Q: What surface of the target does the binder cover?

A: The target is a DUF4177 domain-containing protein from Chloroflexota. The binder, an antibody Fv, covers a largely hydrophobic patch of strands and the loops and helices beside it. All structures and binding effects here are computed, not measured.

Q: Here are the starting sequences, with each chain numbered sequentially rather than by an antibody scheme.

Target: MIDETRVIPAKEIIEDPEAVRGFQRAYIMIIEADSVYRFKQLLEAMDIMALQGWELVQMDIETSYGLTLWKNPYFKTKSVGI

Binder: VH: QVQLVQSGAEVKKPGSSVKVSCKASGGTFRSFIISWVRQAPGQGLEWMGWITIKFRVANYAQKFQGRVIITADESSNTAYMELNSLKSEDTAVYYCAKLAIGYFDYETGQYIDGLDIWGQGTMVTVSS VL: DIVLTQTPLSLPVSLGDQASISCRSSQSLEDDDGNTRLHWYLQKPGQSPKLLIYKVSNRFSGVPDRFSGSGSGTDFTLKISRVEAEDLGVYFCSQQDNILRFTFGAGTKLELK

What happens in the first trial, with heavy-chain W50Y and light-chain Q96I?

A: W50 rests on target V7 and I31, and Q96 hydrogen-bonds to target Y65. Computed binding goes down sharply, and no reliable pose emerges. Tyrosine may cover the strands less well, and isoleucine's side chain cannot hydrogen-bond.

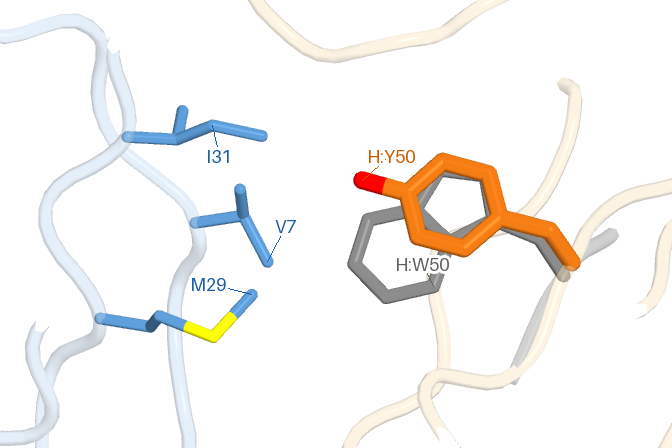
Heavy-chain W50Y near target V7, M29 and I31, with the old side chain gray, the new one orange and target residues blue. Only one of the repeated predictions is pictured each time, with dashes for its possible hydrogen bonds; the text follows the consensus of the predictions, so the two can differ.

Q: What about light-chain D32K and L100Y?

A: D32 forms a salt bridge with target K11, while L100 contacts target I31 and Y65. The pair is predicted to be very damaging, leaving the binder without a dependable placement. Lysine could repel K11, or tyrosine could crowd the leucine's site.

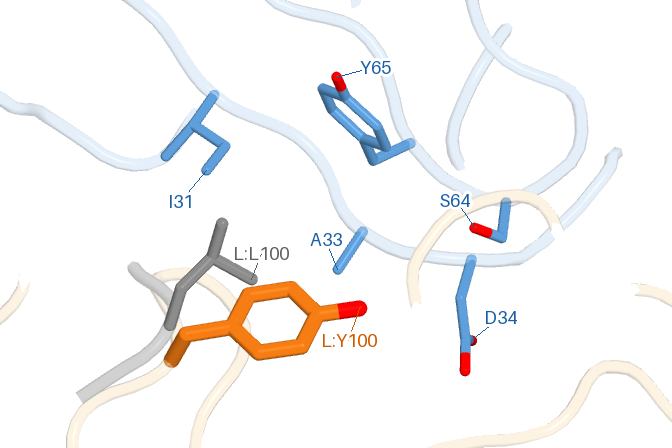
Light-chain L100Y near target I31, A33 and Y65.

Q: And light-chain Q96N with L100I?

A: Both original residues touch target Y65, and L100 also meets target I31. Predicted affinity decreases steeply, again without a trustworthy pose. Although the changes are conservative, reach and branching may matter here.

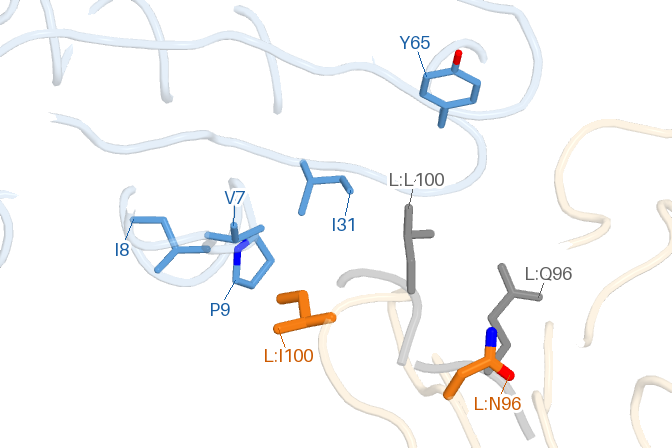
Light-chain L100I and Q96N near target I31 and Y65.

Q: How do heavy-chain W50M and I101V fare?

A: W50 covers target V7 and I31; I101 lies against target T63 and Y65. The design is far less likely to bind, by the model, and its placement is uncertain. Both replacements of W50 suggest its broad ring matters, though neither comes alone.

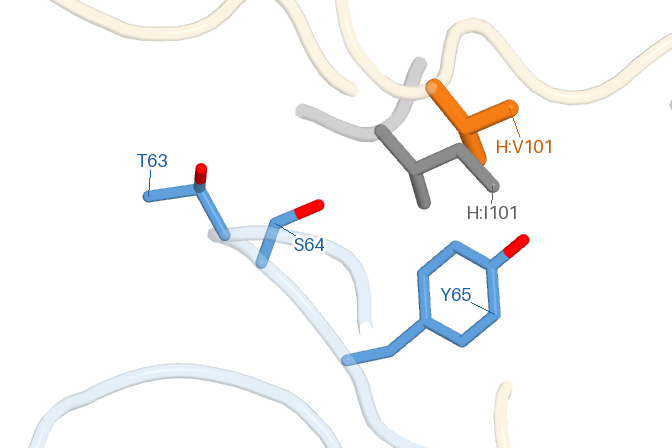
Heavy-chain I101V near target T63, S64 and Y65.

Q: What follows from heavy-chain I101T and light-chain N98D?

A: I101 touches target T63 and Y65, and N98 touches target P9. The combination is predicted to be advantageous and becomes the baseline. Both new residues keep those contacts. The heavy-chain A100 backbone gains a hydrogen bond to target Y65, while light-chain N35 loses one to target D34. The backbone bond may explain the gain, but neither change can claim it alone.

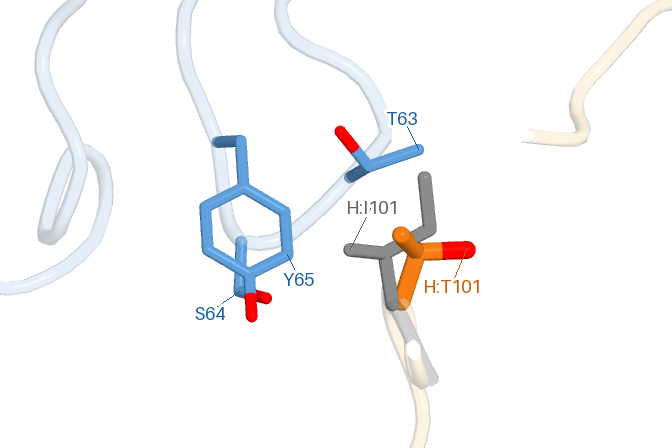
Heavy-chain I101T near target T63, S64 and Y65.

Q: What do heavy-chain F55Y and light-chain D97N do?

A: F55 nestles among target M29, Q58, M59, D60, L67 and L69; D97 only grazes target A33. Computed binding falls far below the baseline. With no reliable pose, there are no contacts to explain why.

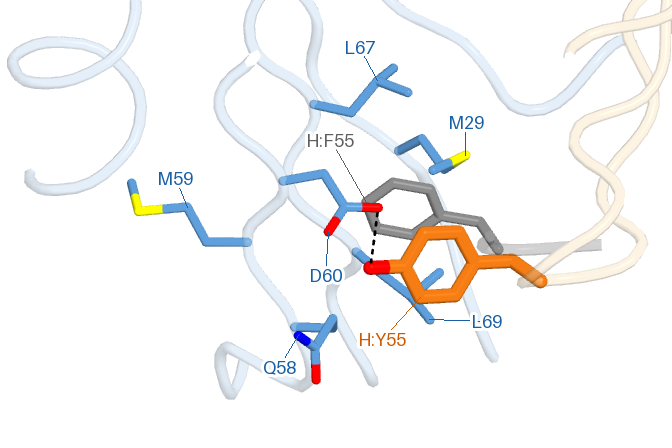
Heavy-chain F55Y near target M29, D60, L67 and L69.

Q: How about heavy-chain R56Y with light-chain D98F?

A: R56 has no lasting contact, and D98 sits on target P9. These changes are expected to hurt. Y56 stays unengaged, while F98 touches target P9 and K11. Losing a negative charge near that lysine may cost something, and heavy-chain A100's bond to target Y65 disappears.

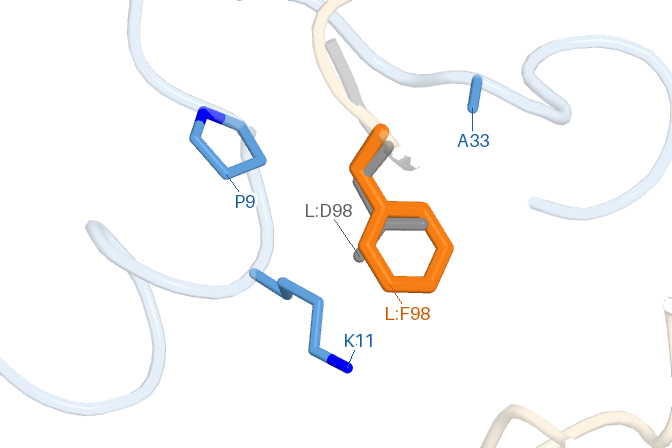
Light-chain D98F near target P9, K11 and A33.

Q: And heavy-chain R56L with light-chain D33F?

A: R56 is free of the target, whereas D33 forms a salt bridge with target R38. Predicted affinity decreases. L56 reaches target M1, and F33 lies against target R38 and Q41. That packing probably cannot replace the charge pair.

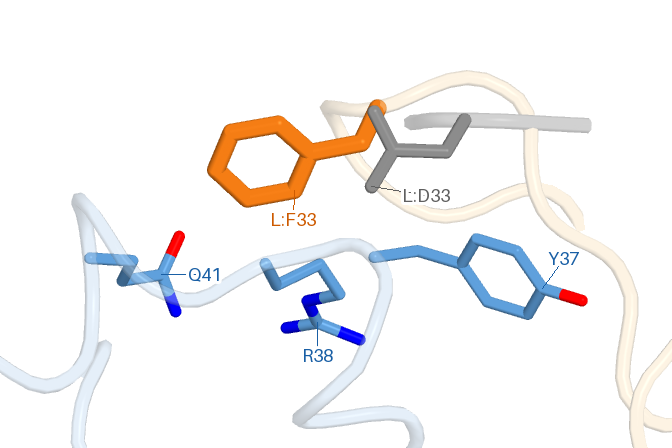
Light-chain D33F near target Y37, R38 and Q41.

Q: What comes of heavy-chain F55S and Y111F?

A: F55 fills the patch around target M29, L67 and L69, and Y111 touches target V36 and S64. Computed binding goes down. S55 offers only a backbone hydrogen bond to target Q58, and F111 moves to target Y37 and T63. The lost hydrophobic cover is a likely cause.

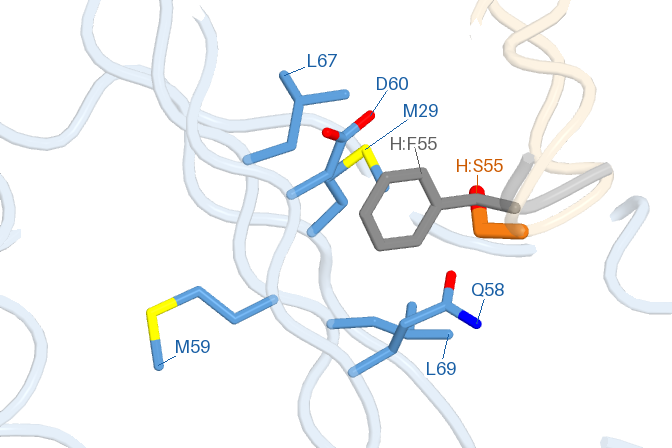
Heavy-chain F55S near target M29, Q58, L67 and L69.

Q: What about heavy-chain T52I and D113T?

A: T52 just brushes target M29 and L67, and D113 hydrogen-bonds to target Y65. Predicted affinity increases, and this becomes the baseline. I52 settles against M29 and L67, while T113 keeps the bond and also packs against Y65, although heavy-chain T101 loses its contacts. Both changes plausibly suit these nonpolar surroundings, and their shares cannot be separated.

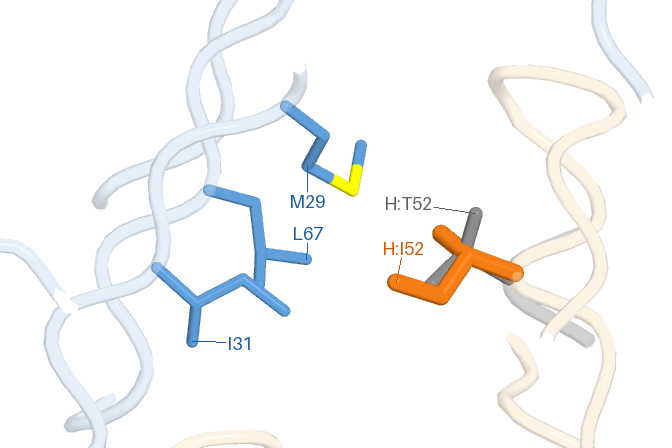
Heavy-chain T52I near target M29, I31 and L67.

Q: How does a trial of heavy-chain R30K and N59W go?

A: R30 skims target Q58, and N59 rests on target V7. It is predicted to be very damaging. K30 makes no lasting contact, and W59 still touches V7. Heavy-chain A100 and T113 lose their hydrogen bonds to target Y65, perhaps because the bulky ring displaces the binder.

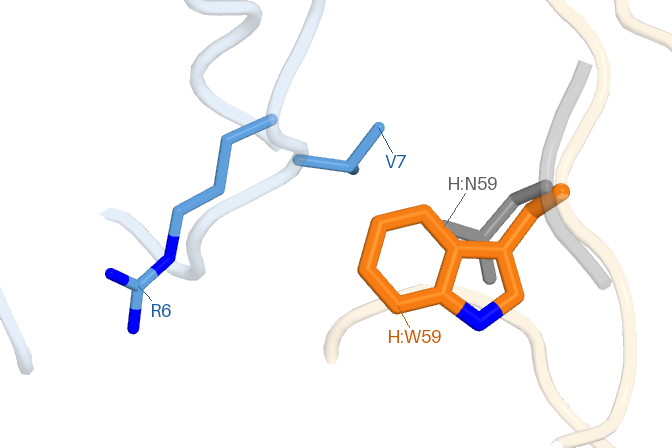
Heavy-chain N59W near target R6 and V7.

Q: And heavy-chain Y103S with light-chain L100M?

A: Y103 leans on target T63, and L100 contacts target I31, A33 and Y65. The design is less likely to bind, by the model. S103 falls out of contact and M100 retains only Y65, so reduced packing at either site could be responsible.

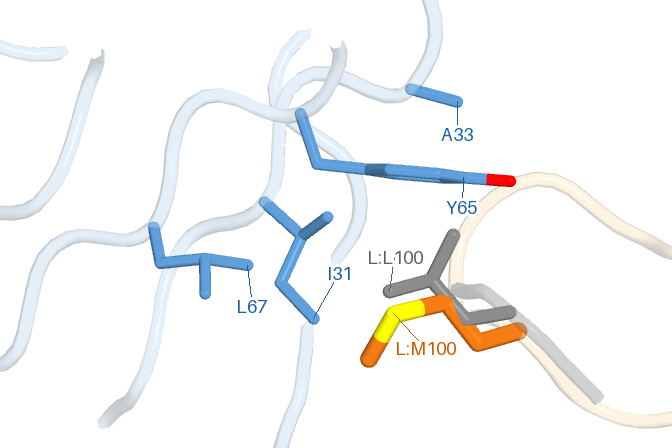
Light-chain L100M near target I31, A33 and Y65.

Q: What happens with heavy-chain R30D and L99F?

A: R30 lightly touches target Q58, and L99 lies against target Y65. Computed binding goes down a long way. D30 is unengaged. F99 still meets Y65, but heavy-chain A100 loses its bond there and heavy-chain Y111 leaves target Y37 and S64. The larger ring may disturb the loop's fit.

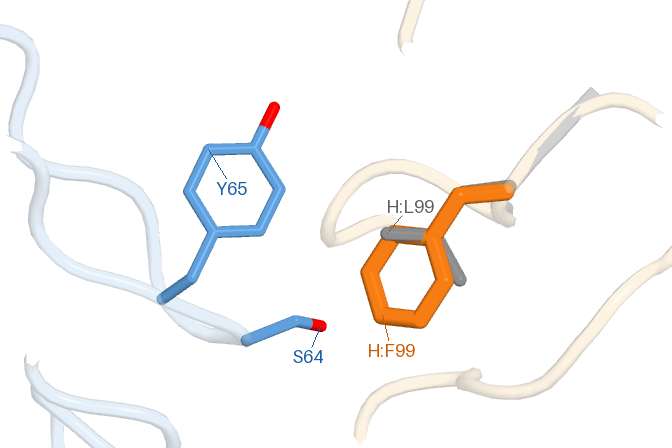
Heavy-chain L99F near target S64 and Y65.

Q: What about heavy-chain L99N and A100G?

A: Both original residues hold target Y65, L99 by packing and A100 through its backbone. The pair is expected to hurt. G100 keeps the backbone bond, but N99 loses contact and heavy-chain T113 no longer hydrogen-bonds to Y65. Leucine seems to offer a better mix of size and hydrophobicity than asparagine or phenylalanine.

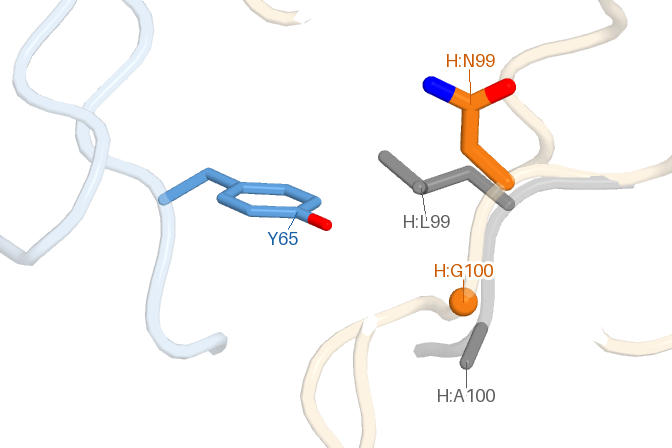
Heavy-chain A100G and L99N near target Y65.

Q: How do heavy-chain F55L and light-chain D32F fare?

A: F55 spans the patch around target M29, while D32 now only grazes target K11 and R38. Predicted affinity decreases greatly. L55 reaches just target Q58 and L67, and F32 finds no steady partner. Leucine probably underfills the site, and removing an acid near basic residues may add to the loss.

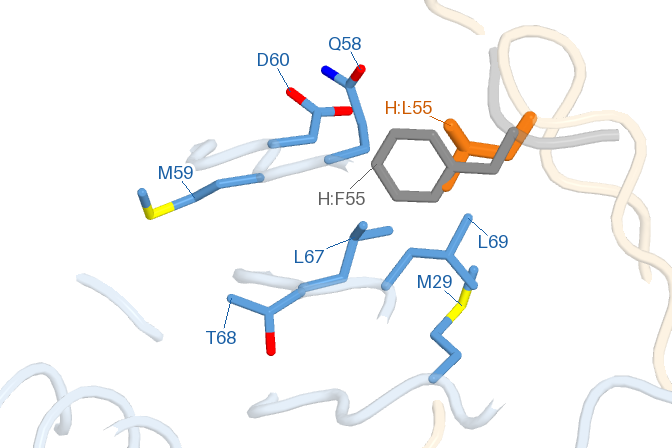
Heavy-chain F55L near target M29, Q58, L67 and L69.

Q: And heavy-chain F55Y paired with heavy-chain Y111D?

A: F55 occupies that same patch, and Y111 touches target V36, Y37 and S64. The changes are predicted to be tolerated, about level with the baseline, which stays. The pose shifts: Y55 keeps most of the packing and hydrogen-bonds to target D60, while D111 hydrogen-bonds to target S35. Tyrosine can apparently fit, so its earlier poor showing may reflect light-chain D97N or the different baseline.

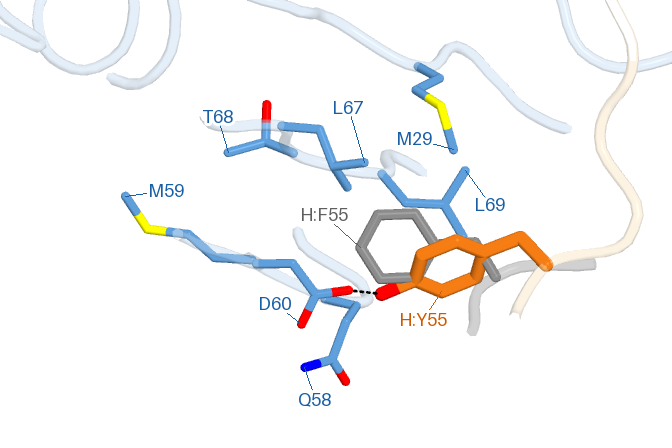
Heavy-chain F55Y near target M29, D60, L67 and L69.

Q: What do light-chain D98P and R101M do?

A: D98 rests on target P9, and R101 has no persistent contact. Computed binding goes down sharply. P98 makes a backbone hydrogen bond with target A33, and M101 stays unengaged. Heavy-chain F55 loses target M59 and L69, and heavy-chain L99 loses target Y65. Proline may reshape the loop, or the arginine may support it indirectly.

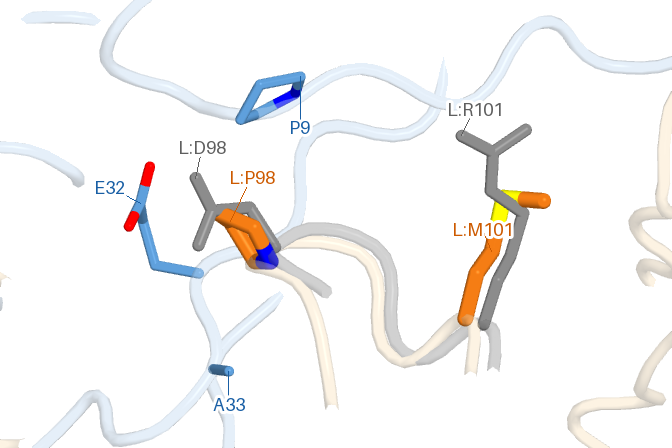
Light-chain D98P and R101M near target P9, E32 and A33.

Q: Which design is best overall?

A: The one carrying heavy-chain T52I, I101T and D113T with light-chain N98D. Its predicted affinity is far above the starting design's, with moderate confidence in the interface.

Its sequence: VH: QVQLVQSGAEVKKPGSSVKVSCKASGGTFRSFIISWVRQAPGQGLEWMGWIIIKFRVANYAQKFQGRVIITADESSNTAYMELNSLKSEDTAVYYCAKLATGYFDYETGQYITGLDIWGQGTMVTVSS VL: DIVLTQTPLSLPVSLGDQASISCRSSQSLEDDDGNTRLHWYLQKPGQSPKLLIYKVSNRFSGVPDRFSGSGSGTDFTLKISRVEAEDLGVYFCSQQDDILRFTFGAGTKLELK

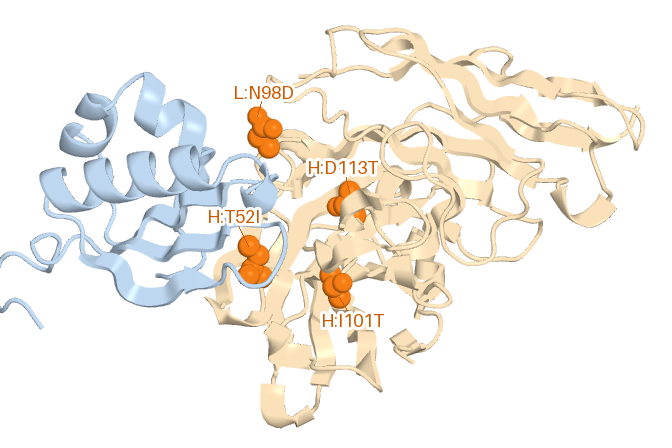
The final complex, with the target pale blue, the binder pale orange and side chains that differ from the start as orange spheres.

Q: What does this target want from a binder?

A: The predictions favor hydrophobic cover over the strands: heavy-chain W50 on target V7 and I31, heavy-chain I52 on target M29 and L67, and an aromatic ring at heavy-chain 55. Light-chain I99 and L100 extend that cover.

Around target Y65, they favor leucine at heavy-chain 99, a backbone hydrogen bond from heavy-chain A100, and small polar threonines at heavy-chain 101 and 113. At the edge, they favor complementary charges, with light-chain D33 facing target R38 and light-chain R37 facing target D34.

Since every change comes paired, individual effects remain inferences. The predictions argue against shrinking heavy-chain 50 or 55, putting large rings at heavy-chain 59 or 99, replacing light-chain Q96 or L100, and removing the acids at light-chain 32, 33 and 98.